Designing a minibinder against flagellar FliJ

A tyrosine near the end of the target's last helix offers a binder a broad aromatic surface, with leucines about a turn farther along and a positively charged tail beyond. The target is the flagellar protein FliJ from Flavobacteriaceae, and the sequence used here may be one domain of it.

Target sequence: MKIELPYKINVHRKLCIKKDIIELNQWIDTLSALNIELEQLKLIEKQLLKNSMIETNLLGLRRKNTLVMGMLCKYEQELNTEFEYGAKEYDGLRAKEHEKKRDVFTALGQEFIQLKQMIYHNLLKYQRR

Starting minibinder, 63 residues: SDEEDEALEAAFLAALERGDPGPFVLVFEKKDGEVVTLDPTKFSKSILLMLVEFAKVRPRPSQ

Structure prediction before any mutation:
Amino acid sequence: MKIELPYKINVHRKLCIKKDIIELNQWIDTLSALNIELEQLKLIEKQLLKNSMIETNLLGLRRKNTLVMGMLCKYEQELNTEFEYGAKEYDGLRAKEHEKKRDVFTALGQEFIQLKQMIYHNLLKYQRR
Amino acid sequence: SDEEDEALEAAFLAALERGDPGPFVLVFEKKDGEVVTLDPTKFSKSILLMLVEFAKVRPRPSQ
């Protein structure tokens, strides 16, 4: 009797954590790609735009990308441990923690889009062919 | 000439599709006359497609 109830709870817990790990790995991959693109945008600013506001935003976003990546990698380790060895049902607190991580990831992505738009606006200064 | 500029851009875009932008450079001219040359081998295809909107394509200098 009791074994059946823990089994279903454990299956549900693992499925929910697995879903969260899959989404988290997508976020980590996105931030890795953002880091590569930030280096290329840094070259555009340094060699072409020479704009101190853009330079400051690039440095700040690079630092934030590093900090958020570290937070997400730590979170991944926590989820992997809970998947393998956890004994607690997946509840609203777990879901809320994942949502907080998603909000941080999403906000960083929005900052990156805004930075690219600022760079595009500065490129409009150049004479088109 | 405008025809030479168009031919160089077409050659660059074709080379970019093959992953070989190295024979070219991108030249930017500000309205104040400042000229800046960028090395396309330092950038991804997506960024180069954006940059080419604002640049002239030229052969890479031999030096």

All structures and outcomes here are computed, and none is measured.

At the start, the binder's second helix lays Ile47, Met50, Leu51 and Phe54 across the target's helices, with Met50 and Phe54 meeting that tyrosine, Tyr120. Phe43, in a binder loop, rests on target Gln40, Leu43 and Ile44. The binder's strands gather Phe28, Val36 and Leu38 around target Leu48, and the first strand also runs beside the target's tail.

1. With tyrosine in place of Lys30, predicted binding is worse than for the starting design. Lys30, on the binder's first strand, lies against target Tyr126. The new ring keeps that contact and also reaches target Lys125, so the contacts alone do not explain the loss. Touching more of the target need not mean fitting it better, and the mutation is dropped.

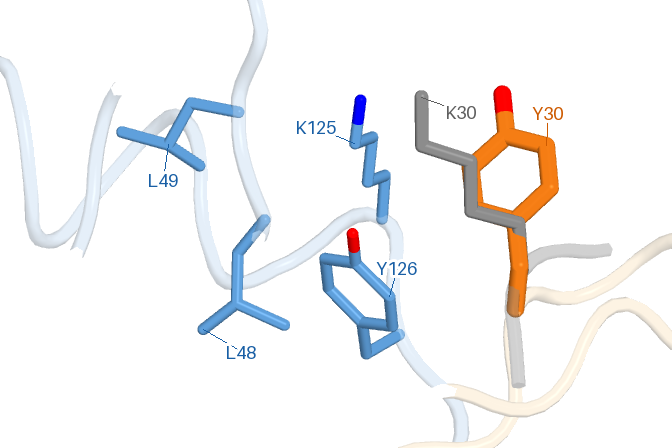
Tyrosine in place of binder Lys30, with the old side chain gray, the new one orange, and target Leu48, Leu49, Lys125 and Tyr126 blue. The close-ups each come from a single predicted structure, whose polar contacts are dashed; the text goes by what most predictions agree on, which may be fewer bonds.

2. Isoleucine in place of Phe54 is likely a setback for modelled binding. From the second helix, the phenylalanine spans target Tyr120, Leu123 and Leu124, whereas isoleucine meets only Leu123. Both side chains are hydrophobic, so the cost probably comes from covering less of this nonpolar patch. Phe54 stays.

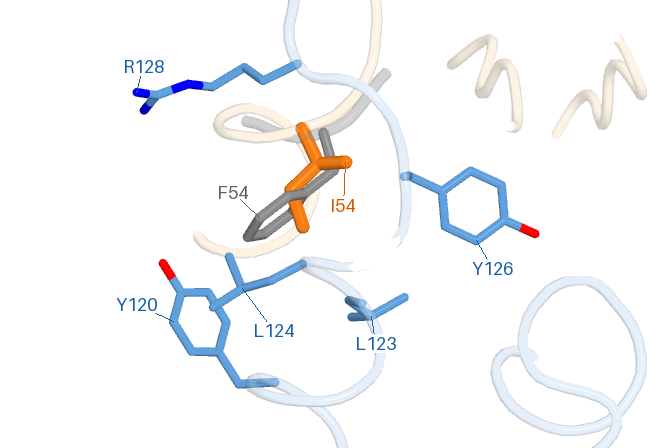
Isoleucine in place of binder Phe54, with target Tyr120, Leu123 and Leu124.

3. Valine in place of Phe43 lowers predicted affinity sharply. The loop phenylalanine lies across target Gln40, Leu43 and Ile44, and with valine the binder can no longer be placed reliably on the target. A short, branched side chain presumably cannot reach across this helical surface as the ring does. The variant is discarded.

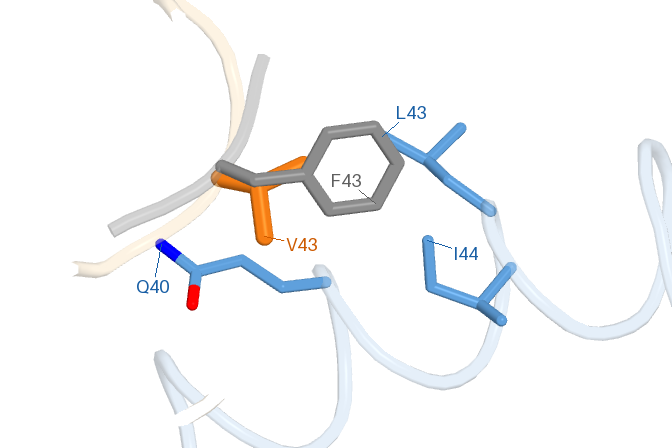
Valine in place of binder Phe43, with target Gln40, Leu43 and Ile44.

4. With aspartate in place of Glu9 and leucine in place of both Lys30 and Phe54, the variant's predicted affinity decreases. Asp9 keeps the salt bridge to target Arg129 and adds one to Arg128, while Leu30 still meets target Tyr126. Leu54 holds target Leu123 and Leu124 but gives up Tyr120, and binder Phe28 loses target Tyr126. The missing Tyr120 contact echoes variant 2, although no single mutation can be blamed. None is kept.

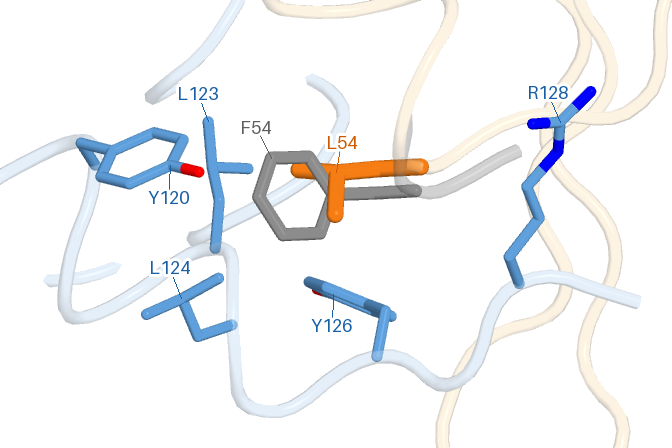
Leucine in place of binder Phe54, with target Tyr120, Leu123 and Leu124.

5. Tryptophan in place of Glu9 gives far worse computed binding than the starting design, still the best design so far. Glu9, on the first helix, forms a salt bridge with target Arg129, and the variant has no dependable bound arrangement. Losing the negative charge may be responsible, or the bulky ring may be hard to accommodate. Glu9 is retained.

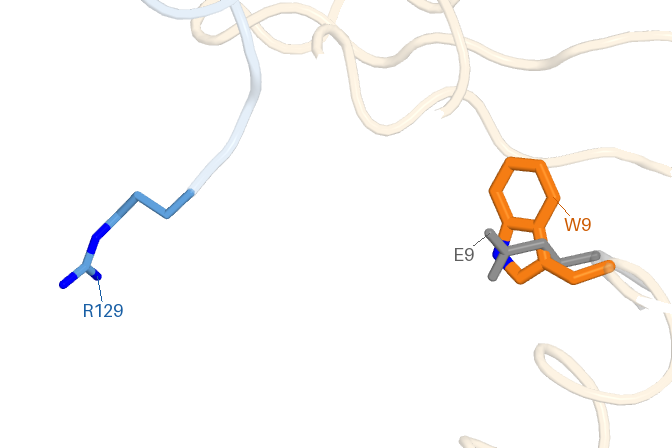
Tryptophan in place of binder Glu9, with target Arg129.

6. Isoleucine in place of Val36, threonine in place of Ile47 and lysine in place of Phe54 are together predicted to be a severe setback. Val36 originally touches target Leu48, Ile47 meets target Glu37 and Gln40, and Phe54 covers the patch around target Leu123. The new complex is too uncertain to read contacts from. Adding a hydroxyl and a charge to the helix's hydrophobic face is a plausible cause, but the effects cannot be separated. The starting design stands.

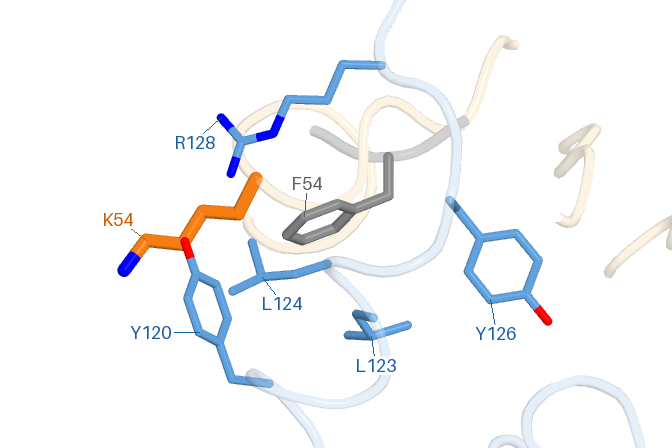
Lysine in place of binder Phe54, laid onto the earlier design's pose, with target Tyr120, Leu123 and Leu124.

7. Phenylalanine in place of Glu29, glutamate in place of Leu49 and valine in place of Phe54 together raise predicted affinity. The backbone hydrogen bond from position 29 shifts from target Gln127 to Arg128. Val54, though small, keeps target Tyr120, Leu123 and Leu124 and adds a backbone hydrogen bond to Gln127. Binder position 49 has no lasting contact before or after. Elsewhere, binder Lys31 gains hydrogen bonds to the backbone of target Lys125 and Tyr126 and leans on Gln127, while binder Met50 loses target Leu123. Closer pairing with the target's end may explain the gain, which belongs to the mutations as a group. All three are carried forward.

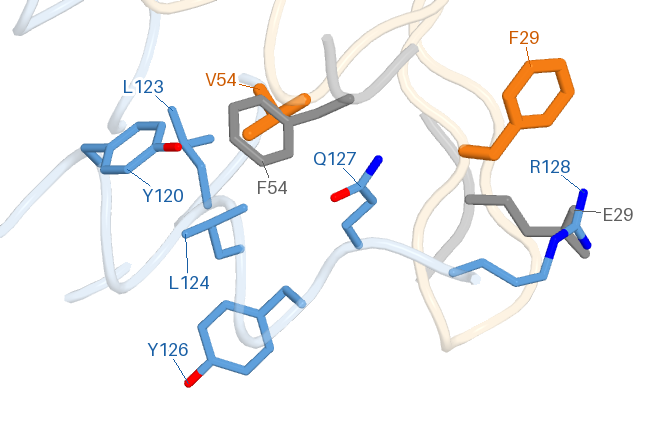
Valine in place of binder Phe54 and phenylalanine in place of Glu29, with target Tyr120, Leu123, Leu124, Gln127 and Arg128.

8. With isoleucine in place of both Phe28 and Leu38, and phenylalanine in place of Val54, modelled affinity falls far below that of variant 7. Phe28 links target Leu48 with Leu123 and Gln127, but Ile28 reaches only Leu48. Leu38 rests on target Gln47 and Leu48, whereas Ile38 merely grazes Gln47. Phe54 covers the same hydrophobic patch as valine but lacks the bond to target Gln127. Thinner packing by the strands may outweigh new contacts from binder Lys30 to target Leu48 and binder Met50 to target Leu123. The variant is set aside.

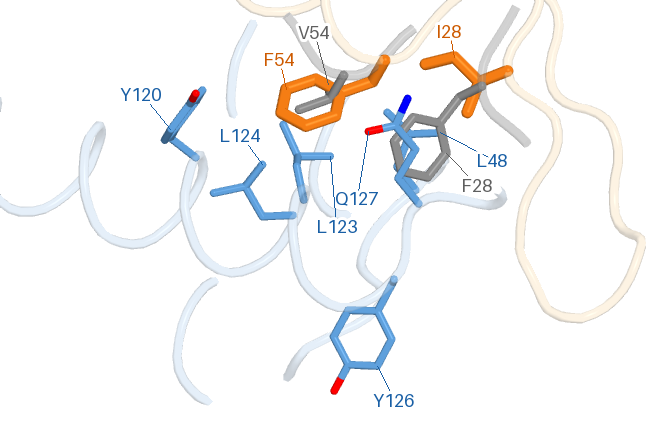
Phenylalanine in place of binder Val54 and isoleucine in place of Phe28, with target Leu48, Tyr120, Leu123 and Gln127.

9. Alanine in place of Lys31, tyrosine in place of Met50 and phenylalanine in place of Val54 give far worse predicted binding than the best design so far. Lys31 runs along target residues Lys125 to Arg128, while alanine only brushes Lys125. Tyr50 adds a hydrogen bond to the backbone of target Tyr120 and touches Leu123, but Phe54 loses Tyr120 and Gln127. Binder Phe29 also loses its bond to target Arg128, and binder Ser44 and Ile47 leave target Glu37. A regained salt bridge from binder Glu34 to target Lys50 apparently cannot offset such widespread loosening. None of the mutations is kept.

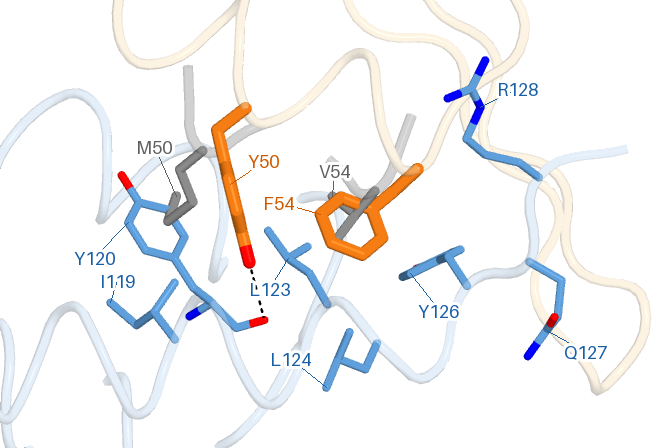
Phenylalanine in place of binder Val54 and tyrosine in place of Met50, with target Tyr120, Leu123, Leu124 and Gln127.

10. Tyrosine in place of Phe29 is likely a wash for computed binding. The backbone hydrogen bond to target Arg128 persists, and the tyrosine also lies against that arginine. The added hydroxyl seems to be tolerated without bringing a benefit, so Phe29 stays.

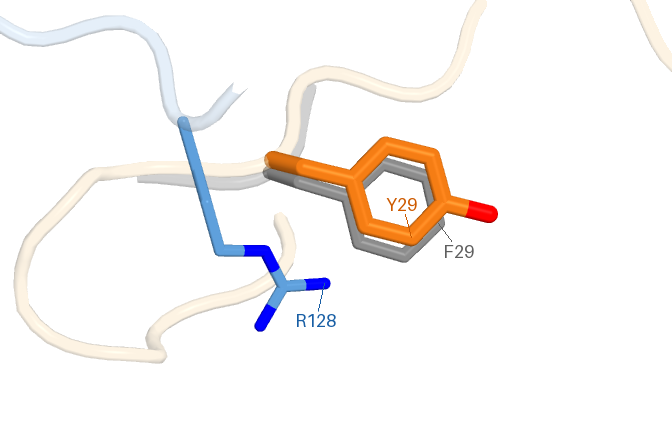
Tyrosine in place of binder Phe29, with target Arg128.

11. Isoleucine in place of Phe28, now alone, lowers predicted affinity. It keeps target Leu48 but trades Leu123 and Gln127 for Tyr126. Although binder Met50 picks up Leu123, binder Phe29 and Lys31 lose their backbone pairing with target Arg128 and Tyr126. This suggests that the ring both bridges the target's helices and positions its own strand for hydrogen bonding. It may also account for part of the larger loss in variant 8. Phe28 is retained.

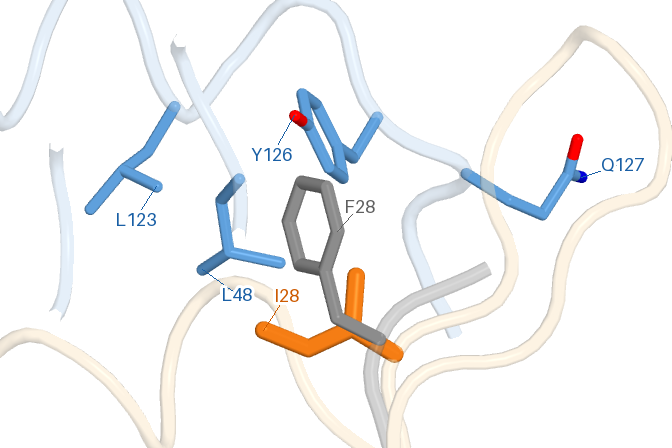
Isoleucine in place of binder Phe28, with target Leu48, Leu123, Tyr126 and Gln127.

12. With tyrosine in place of Phe43, the variant's expected affinity increases. The ring still rests on target Gln40 and Ile44, giving up Leu43 and gaining a hydrogen bond to Gln47. Binder Val54 loses its backbone bond to target Gln127. Unlike the valine of variant 3, tyrosine preserves the aromatic surface, and its hydroxyl probably suits a hydrophobic patch edged by glutamines. This becomes the best design so far.

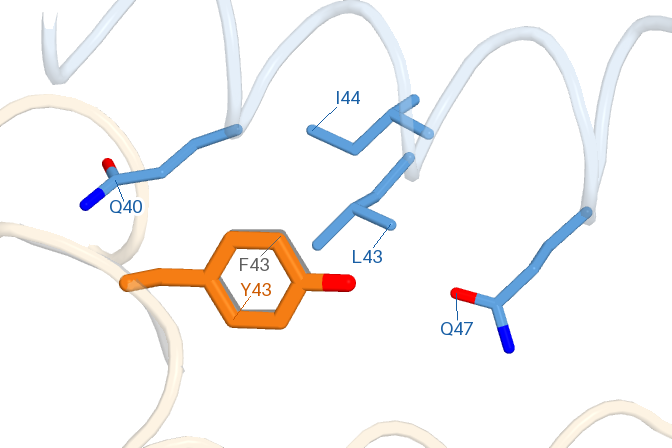
Tyrosine in place of binder Phe43, with target Gln40, Leu43, Ile44 and Gln47.

13. Threonine in place of Lys30, glutamine in place of Met50 and arginine in place of Leu51 make modelled binding far worse than in variant 12. Beforehand, Lys30 hydrogen bonds to the backbone of target Leu48, Met50 meets target Tyr120, and Leu51 meets target Ile44. Afterward, no trustworthy complex emerges. As in variant 6, polar and charged groups on the helix's packing face are a reasonable suspect, though no mutation is tested alone. All are dropped.

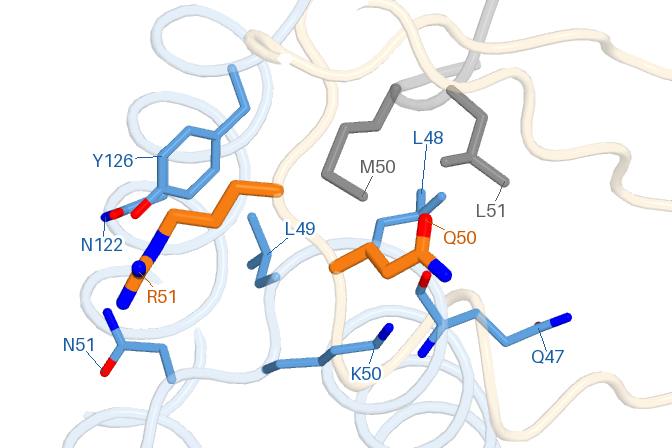
Glutamine in place of binder Met50 and arginine in place of Leu51, laid onto the earlier design's pose, with target Gln47, Leu48, Asn122 and Tyr126.

14. Asparagine in place of Lys30 is predicted to be an improvement. The lysine's hydrogen bond to target Leu48 gives way to packing against that residue, while binder Lys31 now pairs backbone to backbone with Leu48 and touches target Leu49. Binder Phe29 moves its backbone bond from target Arg128 to Gln127, and binder Phe28 loses target Leu123 and Tyr126. A compact polar side chain may let the neighbouring loop settle against the target in a way that lysine, or the tyrosine of variant 1, does not. Asn30 is carried forward.

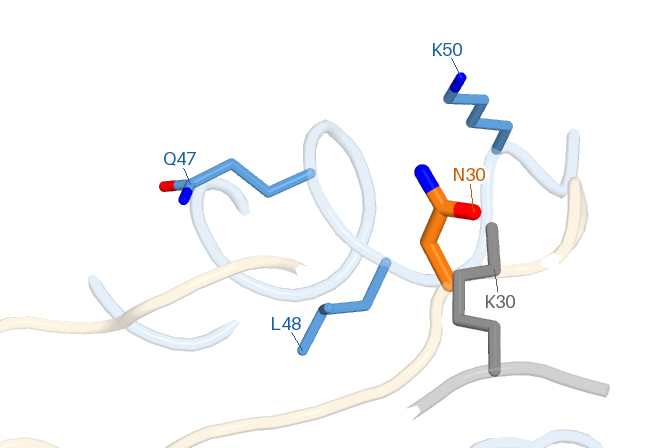
Asparagine in place of binder Lys30, the old binder laid onto the new pose, with target Gln47, Leu48 and Lys50.

15. Methionine in place of Phe28 leaves predicted affinity about where variant 14 has it. Methionine keeps target Leu48 and Gln127 and adds Leu123, while binder Leu38 regains Leu48. Set beside the isoleucine of variant 11, this suggests that hydrophobic reach matters more here than aromaticity. With no clear gain, Phe28 stays.

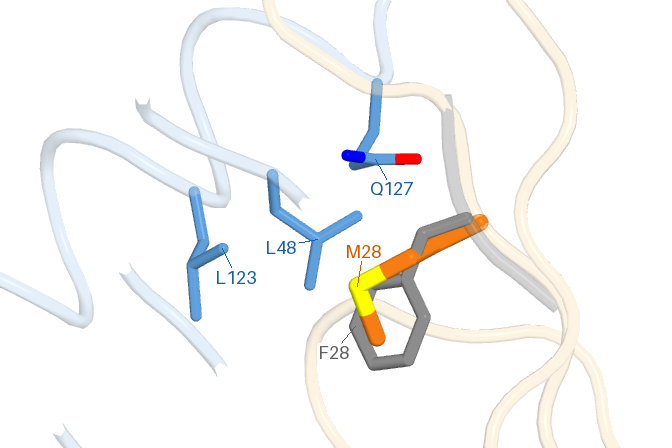
Methionine in place of binder Phe28, with target Leu48, Leu123 and Gln127.

16. With aspartate in place of Lys56, the variant's computed affinity is essentially maintained. Neither residue, on the binder's third strand, contacts the target consistently, which probably explains why reversing the charge matters so little. Binder Lys42 loses a backbone hydrogen bond to target Gln40 at no evident cost. The mutation is not adopted.

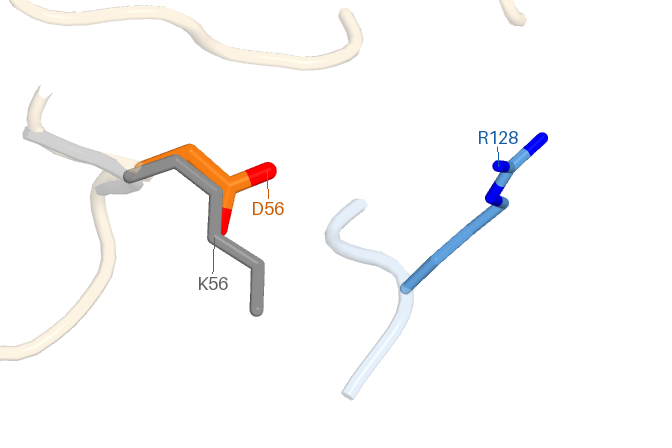
Aspartate in place of binder Lys56, with target Arg128.

17. Glutamine in place of Phe29 gives far worse predicted binding than the best design so far. The phenylalanine lies against target Gln127 and Arg128 and bonds to Gln127 through its backbone, whereas glutamine only skims Tyr126 and Arg128. Binder Phe28 shifts from target Gln127 to Leu123 and Tyr126, and binder Met50 loses target Lys116, although binder Glu34 regains its salt bridge to target Lys50. Since tyrosine is tolerated at position 29, a flat ring probably helps hold the target's tail against the strand. Phe29 is kept.

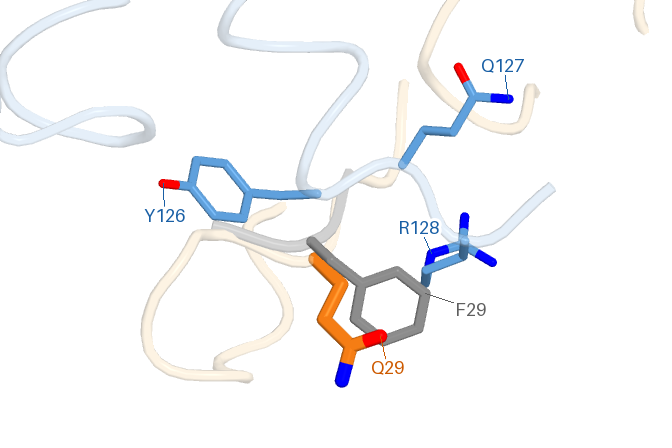
Glutamine in place of binder Phe29, with target Tyr126, Gln127 and Arg128.

The best design overall is variant 14, which is predicted to bind far better than the start and has a confidently modelled interface. Its new residues are Phe29, Asn30, Tyr43, Glu49 and Val54.

Final sequence: SDEEDEALEAAFLAALERGDPGPFVLVFFNKDGEVVTLDPTKYSKSILEMLVEVAKVRPRPSQ

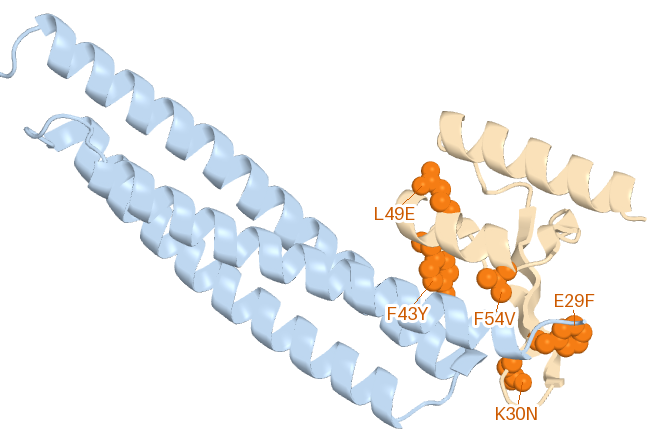
The whole final complex, with the target pale blue, the binder pale orange, and the side chains that differ from the start as orange spheres.

Against this target, the predictions favor a binder whose first strand touches both target Leu48 and the tail. That calls for a long hydrophobic side chain at position 28, phenylalanine or methionine, an aromatic ring at 29, and a compact asparagine at 30. In the following loop, Lys31 pairs with the backbone of target Leu48 and Asp32 forms a salt bridge with target Lys50. Binder position 43 favors a ring over target Gln40 and Ile44, preferably tyrosine, although its hydrogen bond to Gln47 does not persist in the final model.

The predictions also favor a hydrophobic face on the second helix, formed by Ile47, Met50, Leu51 and a residue at 54 that keeps contact with target Tyr120 and Leu123. Valine fills that role in the final design, but its own contribution is never isolated. The changes to avoid are short, branched side chains at 28 or 43, glutamine at 29, tyrosine at 30, isoleucine at 54 and tryptophan at 9. On the weaker evidence of combined mutations, polar or charged residues are also best kept off the helix's packing face.